Client: The target is a DUF4376 domain-containing protein from Pseudomonas.

Target sequence: MQYADGIFTAKRETPIDHAAHIARVRYQHETAGITVNGVNIDTHRDSQALITAAALSAVIDPTYVCVWKALSGPVTLTATQLIDIATAVRTHVQASFDRECQLLTALAEGTYKVDMLDHGWPAAQGT

Starting minibinder: SVNLHVDQDGSLEENLKQAVRLQKILIRRVKISARNRRFLQKFIRQLEAIDYEDYDRIRKIQDGIHATLMSILKERKEREAREANQ

Backbone model:
């Protein structure tokens, strides 16, 4: 039996939730946007869904052309460009979650340090 | 060719409904294999039935769609290369 004021009271305080902090940083990088061939692409989750839908149309019809209202203004995109953008977006999102997984593994193994959040994330460039 | 104006200023639901409407038109008009038509029609239905508040499910659908689209494009490119060498 631990003393109520001592150890038990201290354990009732919520420690810093490193897994939640890792998830918040992953979300920041996931949604930070990317640049693909000079086009700034929003990667917030609504845009991720719309880009997937556009890529589906582009695969159905290789002559498909789309006007995309990016934050930088309207951009006309061919089917090939839409597929390239969709690939870069899925690669960026996957890399963000892969880094999160690496950090959660380090947390579980006891090797996590908070400064690991400062590197290892996908670049904002779509490559 | 068919053009769709995708308005990112509108709601996600409105923009996805517009995309699905176009896809239903395009899928009837283009020449594709029966197998690929079935896969693409399945994805059109998934986008149409999407729960806009369940992002984890949306992400899994997007990953599955993209992986299959890349496979279809690879098969198309390989077929075209074989035909060019005849």
């Amino acid at each position: 039996m631990q003393y109520a004021d001592g150890i038990f009271t201290a354990k009732r305080e919520t420690p810093i939730d490193h897994a939640a902090h890792i998830a918040r940083v992953r979300y920041q990088h996931e949604t930070a946007g990317i640049t693909v061939n000079g086009v700034n692409i929003d990667t917030h989750r609504d845009s991720q869904a719309l880009i997937t839908a556009a890529a589906l149309s582009a695969v159905i019809d290789p002559t498909y052309v789309c006007v995309w209202k990016a934050l930088s203004g309207p951009v006309t995109l061919t089917a090939t460009q839409l597929i390239d953008i969709a690939t870069a977006v899925r690669t960026h999102v996957q890399a963000s979650f892969d880094r999160e997984c690496q950090l959660l593994t380090a947390l579980a193994e006891g090797t996590y340090k908070v400064d690991m959040l400062d590197h290892g994330w996908p670049a904002a460039q779509g490559t | 060719s068919v053009n769709l104006h995708v308005d990112q200023d509108g709601s996600l639901e409105e923009n996805l409904k517009q995309a699905v409407r176009l896809q239903k038109i395009l899928i009837r008009r283009v020449k594709i294999s029966a197998r690929n038509r079935r896969f693409l029609q399945k994805f059109i239905r998934q986008l149409e039935a999407i729960d806009y508040e369940d992002y984890d499910r949306i992400r899994k659908i997007q990953d599955g769609i993209h992986a299959t689209l890349m496979s279809i494009l690879k098969e198309r490119k390989e077929r075209e290369a074989r035909e060019a060498n005849q």

Consultant: Every structure and outcome here comes from comparing computed predictions, not from measurement.

Client: The first step is A19I, in binder helix 1, where alanine only grazes target A53. For binding, is that an upgrade or a downgrade?

Consultant: A predicted downgrade. Isoleucine rests against target A53 and A54, but binder H66 loses its hydrogen bond to target T87. The extra bulk may disturb the fit elsewhere.

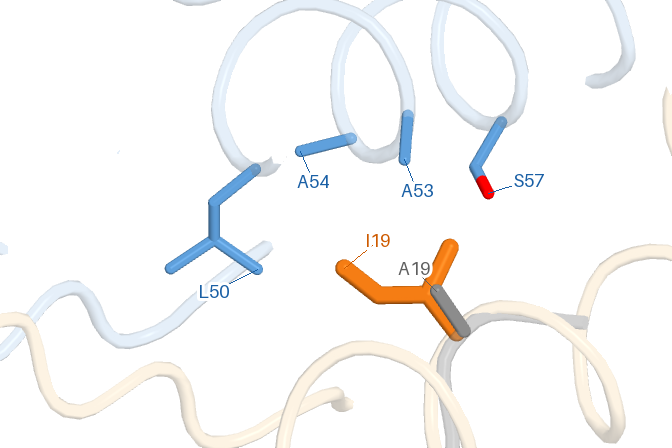
A19I near target A53 and A54, with the old side chain gray, the new one orange and target residues blue. Here and below, any dashes link polar atoms that lie close in one sampled model; the discussion ignores those that don't recur across predictions.

Client: Binder Y55, in helix 3, lies against target R45 and hydrogen-bonds to Q48. Is Y55R likely to reinforce the interaction?

Consultant: No, likely undermined, and badly. Arginine reaches target Y27 but gives up the Q48 bond and brings positive charge close to R45, which probably repels it.

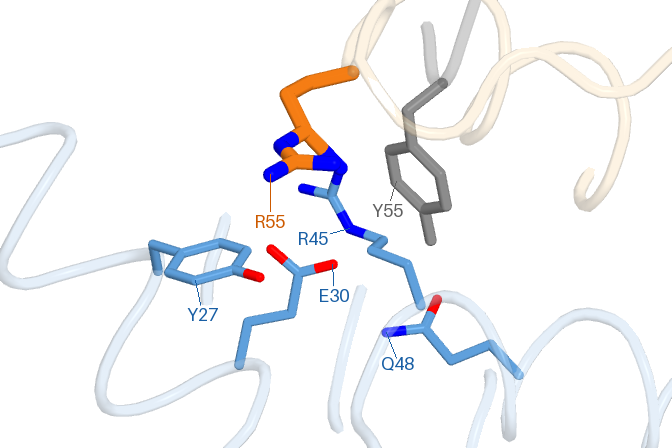
Y55R with target Y27, E30, R45 and Q48.

Client: Next, A19I+V30N pairs the alanine substitution with one at a loop valine touching target I60. Should I expect binding to stay intact, or change?

Consultant: Expect a change, much for the worse. Binder I19 meets target L50 and A53, and binder N30 meets target I60 and D61. A polar amide may suit that isoleucine poorly, which would explain a larger drop than with A19I alone.

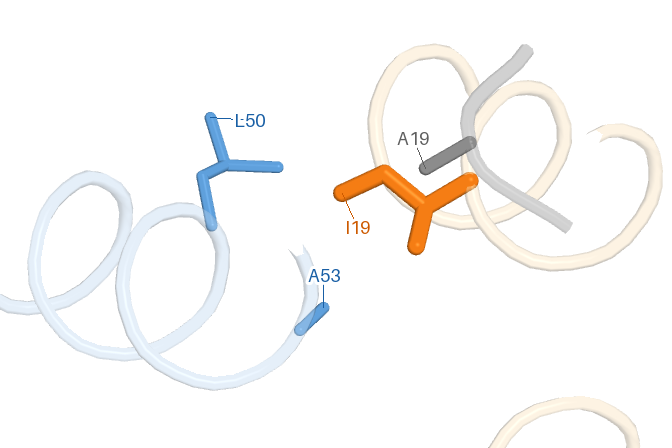
A19I with target L50 and A53.

Client: In the binder's opening loop, N3 brushes target V65, while Q8 rests on target W68 and K69. Is N3Q+Q8A an upgrade or a downgrade?

Consultant: A downgrade, as modelled. Binder Q3 remains peripheral, and A8 loses target W68 and scarcely reaches K69. The bond to target T87 also disappears. Those losses may matter, but neither substitution can be blamed alone.

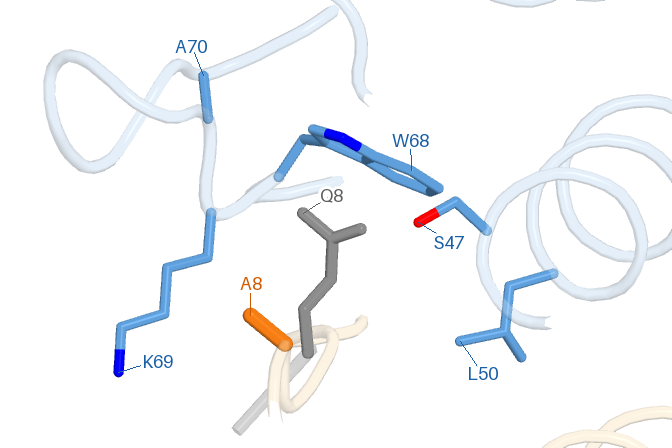
Q8A with target L50, W68 and K69.

Client: In binder helix 3, R59 contacts target F97 and I65 contacts target T52. Is R59V+I65H likely to reinforce the interaction?

Consultant: No, likely undermined by a wide margin. Both new residues keep the same partners, so the contacts explain little. Valine's shorter reach or a partly buried polar histidine could be responsible.

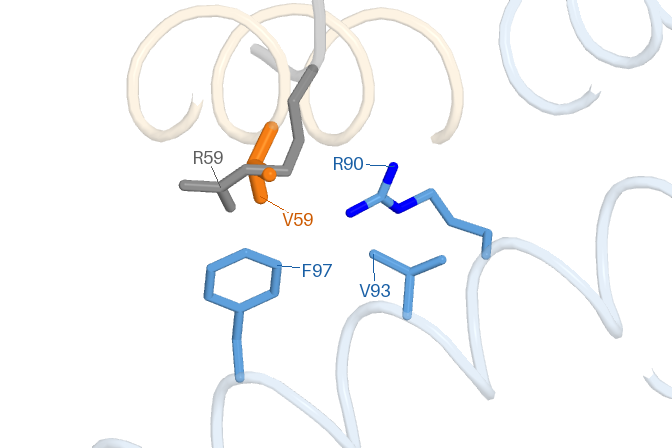
R59V with target R90, V93 and F97.

Client: Binder H66, on that same helix, sits against target A86, T87 and R90 and hydrogen-bonds to T87. Should H66W leave binding intact, or change it?

Consultant: The prediction is a change for the worse. Tryptophan still touches target T87 and R90, but the hydrogen bond goes, and binder L69 leaves target A55. The site seems to prefer the smaller polar ring.

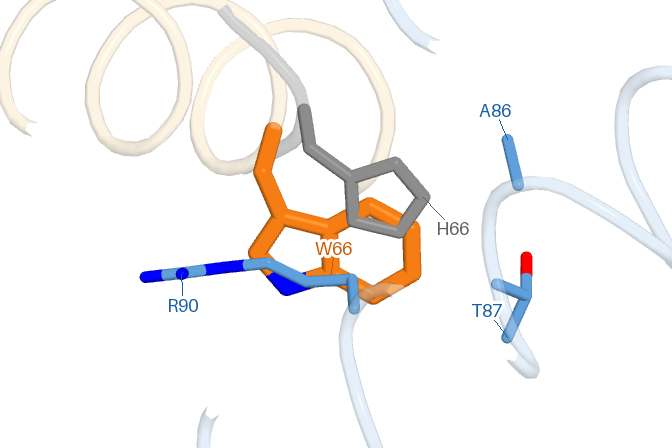
H66W with target A86, T87 and R90.

Client: Q8A+D63N alters the loop glutamine beside target W68 and K69, plus a helix 3 aspartate salt-bridged to target R90. Upgrade or downgrade?

Consultant: Neither; a predicted sideways move, so the starting design remains the baseline. Binder A8 makes little contact, while N63 hydrogen-bonds to target R90 and Q94. These neutral bonds may compensate for the missing salt bridge.

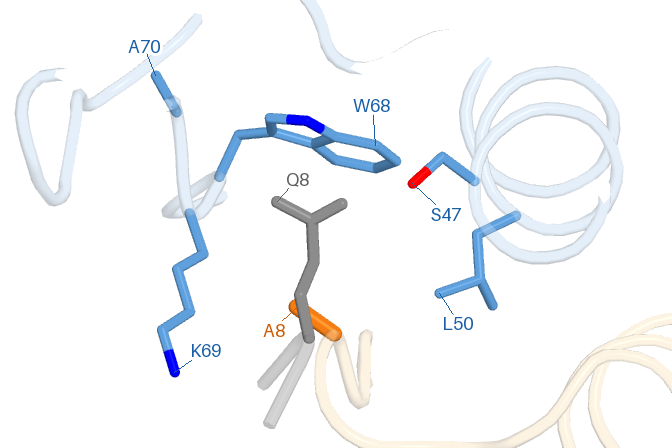
Q8A with target S47, L50, W68, K69 and A70.

Client: Binder Q62, in helix 3, touches target Q48, A49 and T52 and bonds to the Q48 backbone; binder A19 grazes target A53. Is A19I+Q62E likely to reinforce the interaction?

Consultant: Yes, likely reinforced, and greatly, so this becomes the baseline. Binder E62 keeps those neighbors, bonds to the target A49 backbone and gains a salt bridge with target R90. Binder I19 settles against target A53, and binder Y55 adds a hydrogen bond to target E30. Since A19I alone fares worse, the new charge pair probably makes the difference, though whether it needs the isoleucine is unknown.

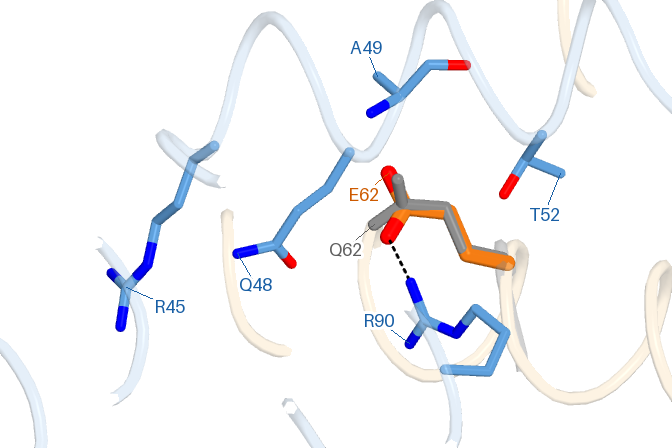
Q62E with target Q48, A49, T52 and R90.

Client: On that baseline, binder I27 in helix 1 touches target I60, and binder R59 touches target F97. Should I expect I27M+R59Y to preserve binding, or change it?

Consultant: Expect a large change for the worse. Methionine retains target I60, while tyrosine spreads over target R90, V93 and F97 and bonds to Q94. Binder I44 loses target I60, but the contacts offer no clear reason for such a drop.

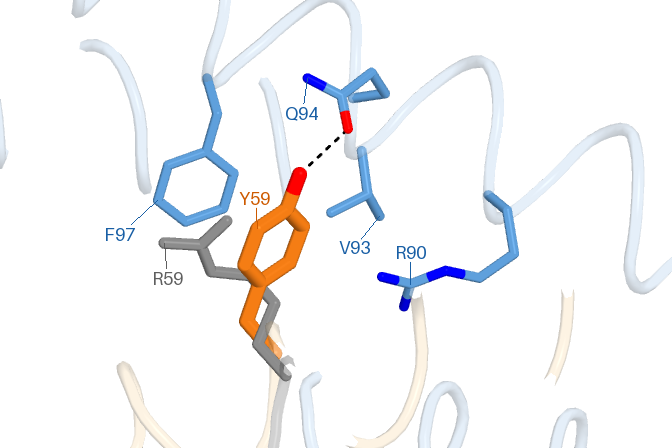
R59Y with target R90, V93, Q94 and F97.

Client: What about R59P alone, replacing that arginine beside target F97: upgrade or downgrade?

Consultant: A computed downgrade. Proline contacts target R45 and F97, with a backbone bond to R90, but nearby binder Y55 loses its bond to target E30. Proline is rigid and lacks a backbone amide hydrogen, so it may distort helix 3.

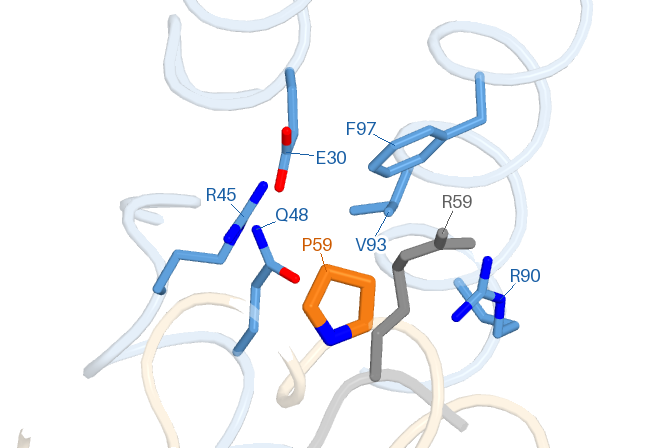
R59P with target E30, R45, R90 and F97.

Client: Binder L12, in helix 1, nestles against target D46, A49 and L50. Is L12R likely to reinforce the interaction?

Consultant: No, likely undermined severely. Arginine forms a salt bridge with target D46 but abandons A49 and L50, and binder E62 loses its bond to the target backbone. The charge pair apparently cannot repay the lost nonpolar packing.

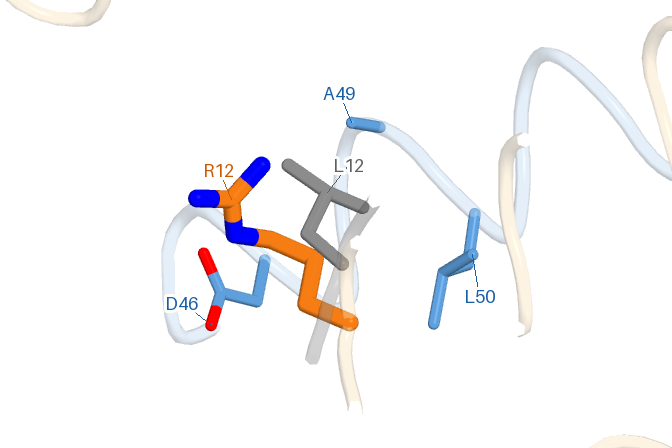
L12R with target D46, A49 and L50.

Client: Binder L47, in helix 2, contacts target A53; binder I72, in helix 3, just reaches target V59. Should L47D+I72M leave binding intact, or change it?

Consultant: Predicted binding changes sharply for the worse, and the binder shifts position. Its D47 makes a backbone hydrogen bond to target Y27, and its M72 meets target L56 and V59, while binder L12 and L16 come off target L50. Putting charge at a nonpolar contact may drive this, but the two effects cannot be separated.

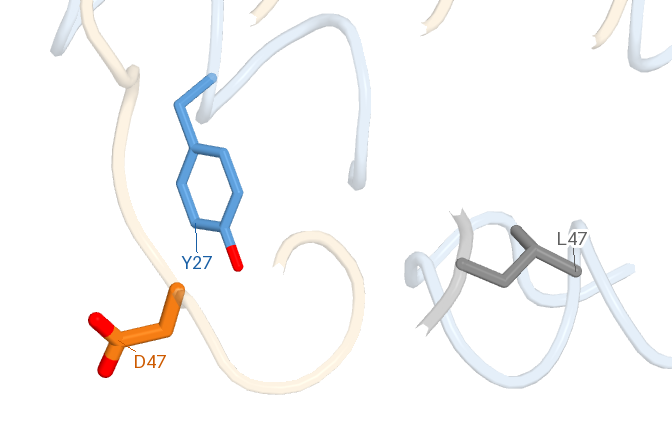
L47D with target Y27, the old binder overlaid on the new pose.

Client: Binder loop residue L4 touches target L50, C66 and W68 and pairs backbones with V67. Binder L73, in helix 3, covers target V59 and I83. Is L4I+L73K an upgrade or a downgrade?

Consultant: A steep predicted downgrade. Binder I4 keeps the backbone pairing but turns to target Y64. Binder K73 keeps target I83 and bonds to D84 and T87, yet loses V59. Binder Y55 and H66 also lose their bonds to target Q48 and T87. Again, a new salt bridge may be worth less than what it displaces.

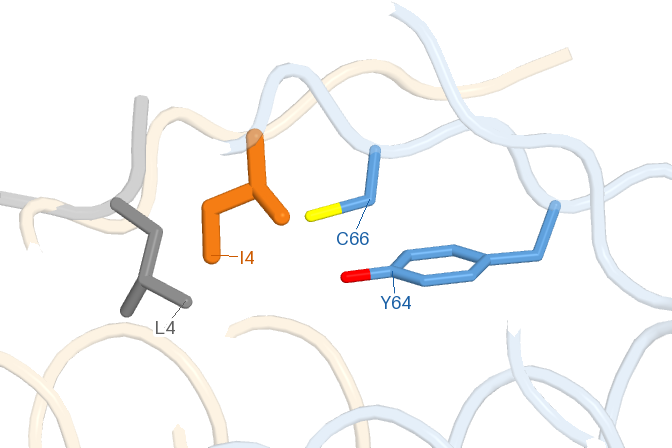
L4I with target Y64 and C66, the old binder overlaid on the new pose.

Client: L4F+L47F enlarges two binder leucines, the first beside target L50, C66 and W68, the second beside target A53. Is the interaction likely to be reinforced?

Consultant: No, likely undermined. Binder F4 moves to target Y64 and pairs backbones with V65 and V67, while binder F47 spans target T52, A53 and L56. The rings may crowd other contacts, since binder L12 loses target A49 and binder I44 loses target I60.

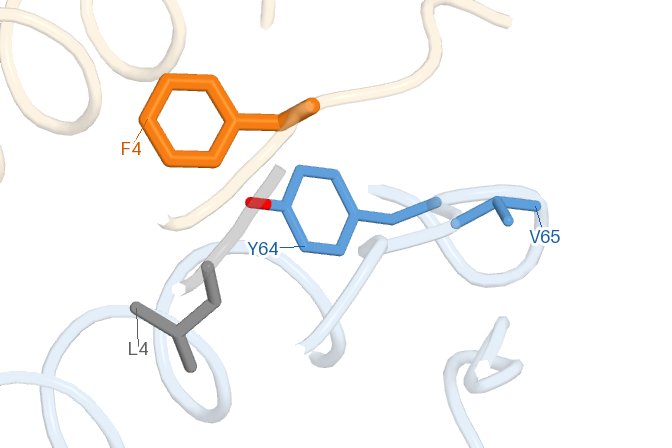
L4F with target Y64 and V65, the old binder overlaid on the new pose.

Client: Binder Q23, in helix 1, contacts target L56, S57 and I60, hydrogen-bonding to S57 and the A53 backbone. Should I expect Q23T to leave binding intact, or change it?

Consultant: Expect a change for the better; it joins the baseline. Threonine only skims target L56, but the binder reseats itself. Its L4 gains target I60 and D61 and a backbone bond to S57, although its V6 and L12 give up some packing. The shorter side chain probably helps by making room for this arrangement.

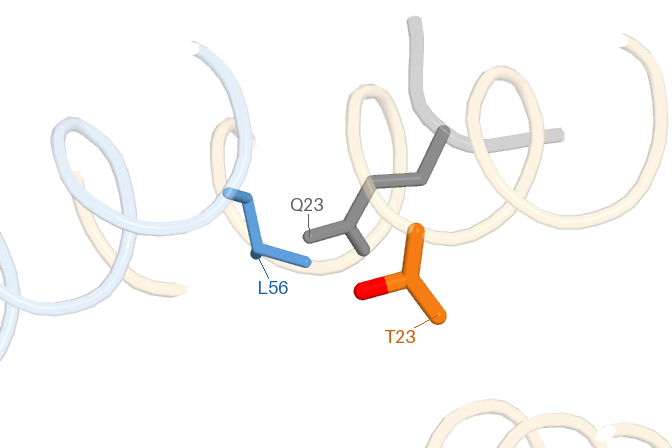
Q23T with target L56, the old binder overlaid on the new pose.

Client: Binder S11, in a loop, hardly reaches target D46. Is S11Y an upgrade or a downgrade?

Consultant: Neither; this step is a sideways move in the predictions, and the baseline stands. Tyrosine also just brushes target D46, suggesting a peripheral position. Binder Y55 loses its hydrogen bonds to target E30 and Q48 without evident cost, so they may be dispensable here.

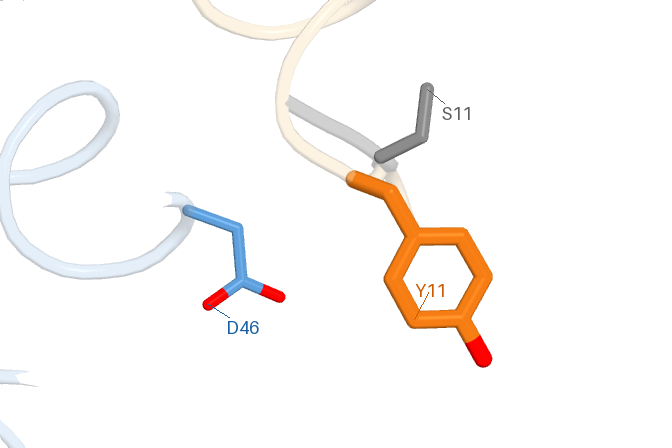
S11Y with target D46.

Client: Which design comes out best overall?

Consultant: The one carrying A19I+Q23T+Q62E. It is predicted to bind far better than the start, with a confidently modelled interface.

Final sequence: SVNLHVDQDGSLEENLKQIVRLTKILIRRVKISARNRRFLQKFIRQLEAIDYEDYDRIRKIEDGIHATLMSILKERKEREAREANQ

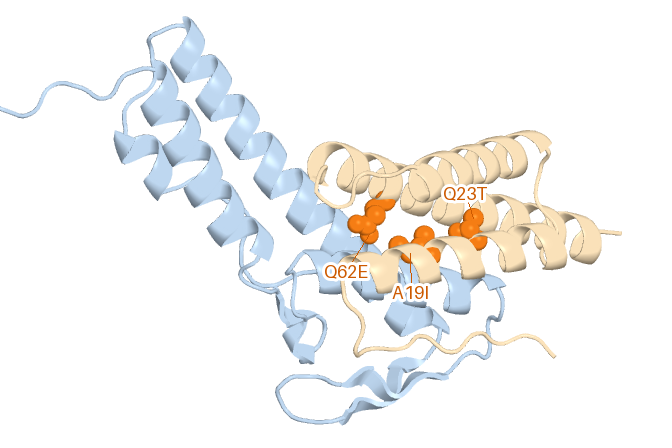
The final complex, with the target pale blue, the binder pale orange and the side chains of A19I, Q23T and Q62E as orange spheres.

Client: What does this target want from a binder?

Consultant: The predictions favor nonpolar side chains along the target's surface from A49 to I60, supplied by binder L4, V6, I19, L22, L26, V30, L69 and L73, with L73 also reaching target I83. Beside that patch, they favor acidic partners for target R90: glutamate at binder position 62, alongside I19, and aspartate at 63, although asparagine there is tolerated together with Q8A. They also favor binder H66 facing target T87, Y55 beside target R45, R59 against target F97, leucine at binder position 12, and a compact threonine over glutamine at 23.

They argue against positive charge near target R45, tryptophan at binder position 66 and proline at 59. Every variant that swaps an interface leucine for a charged residue is predicted to bind far worse, even when a salt bridge forms, though some carry a second substitution. Charge seems most useful where it replaces a polar residue of similar shape and keeps the surrounding packing.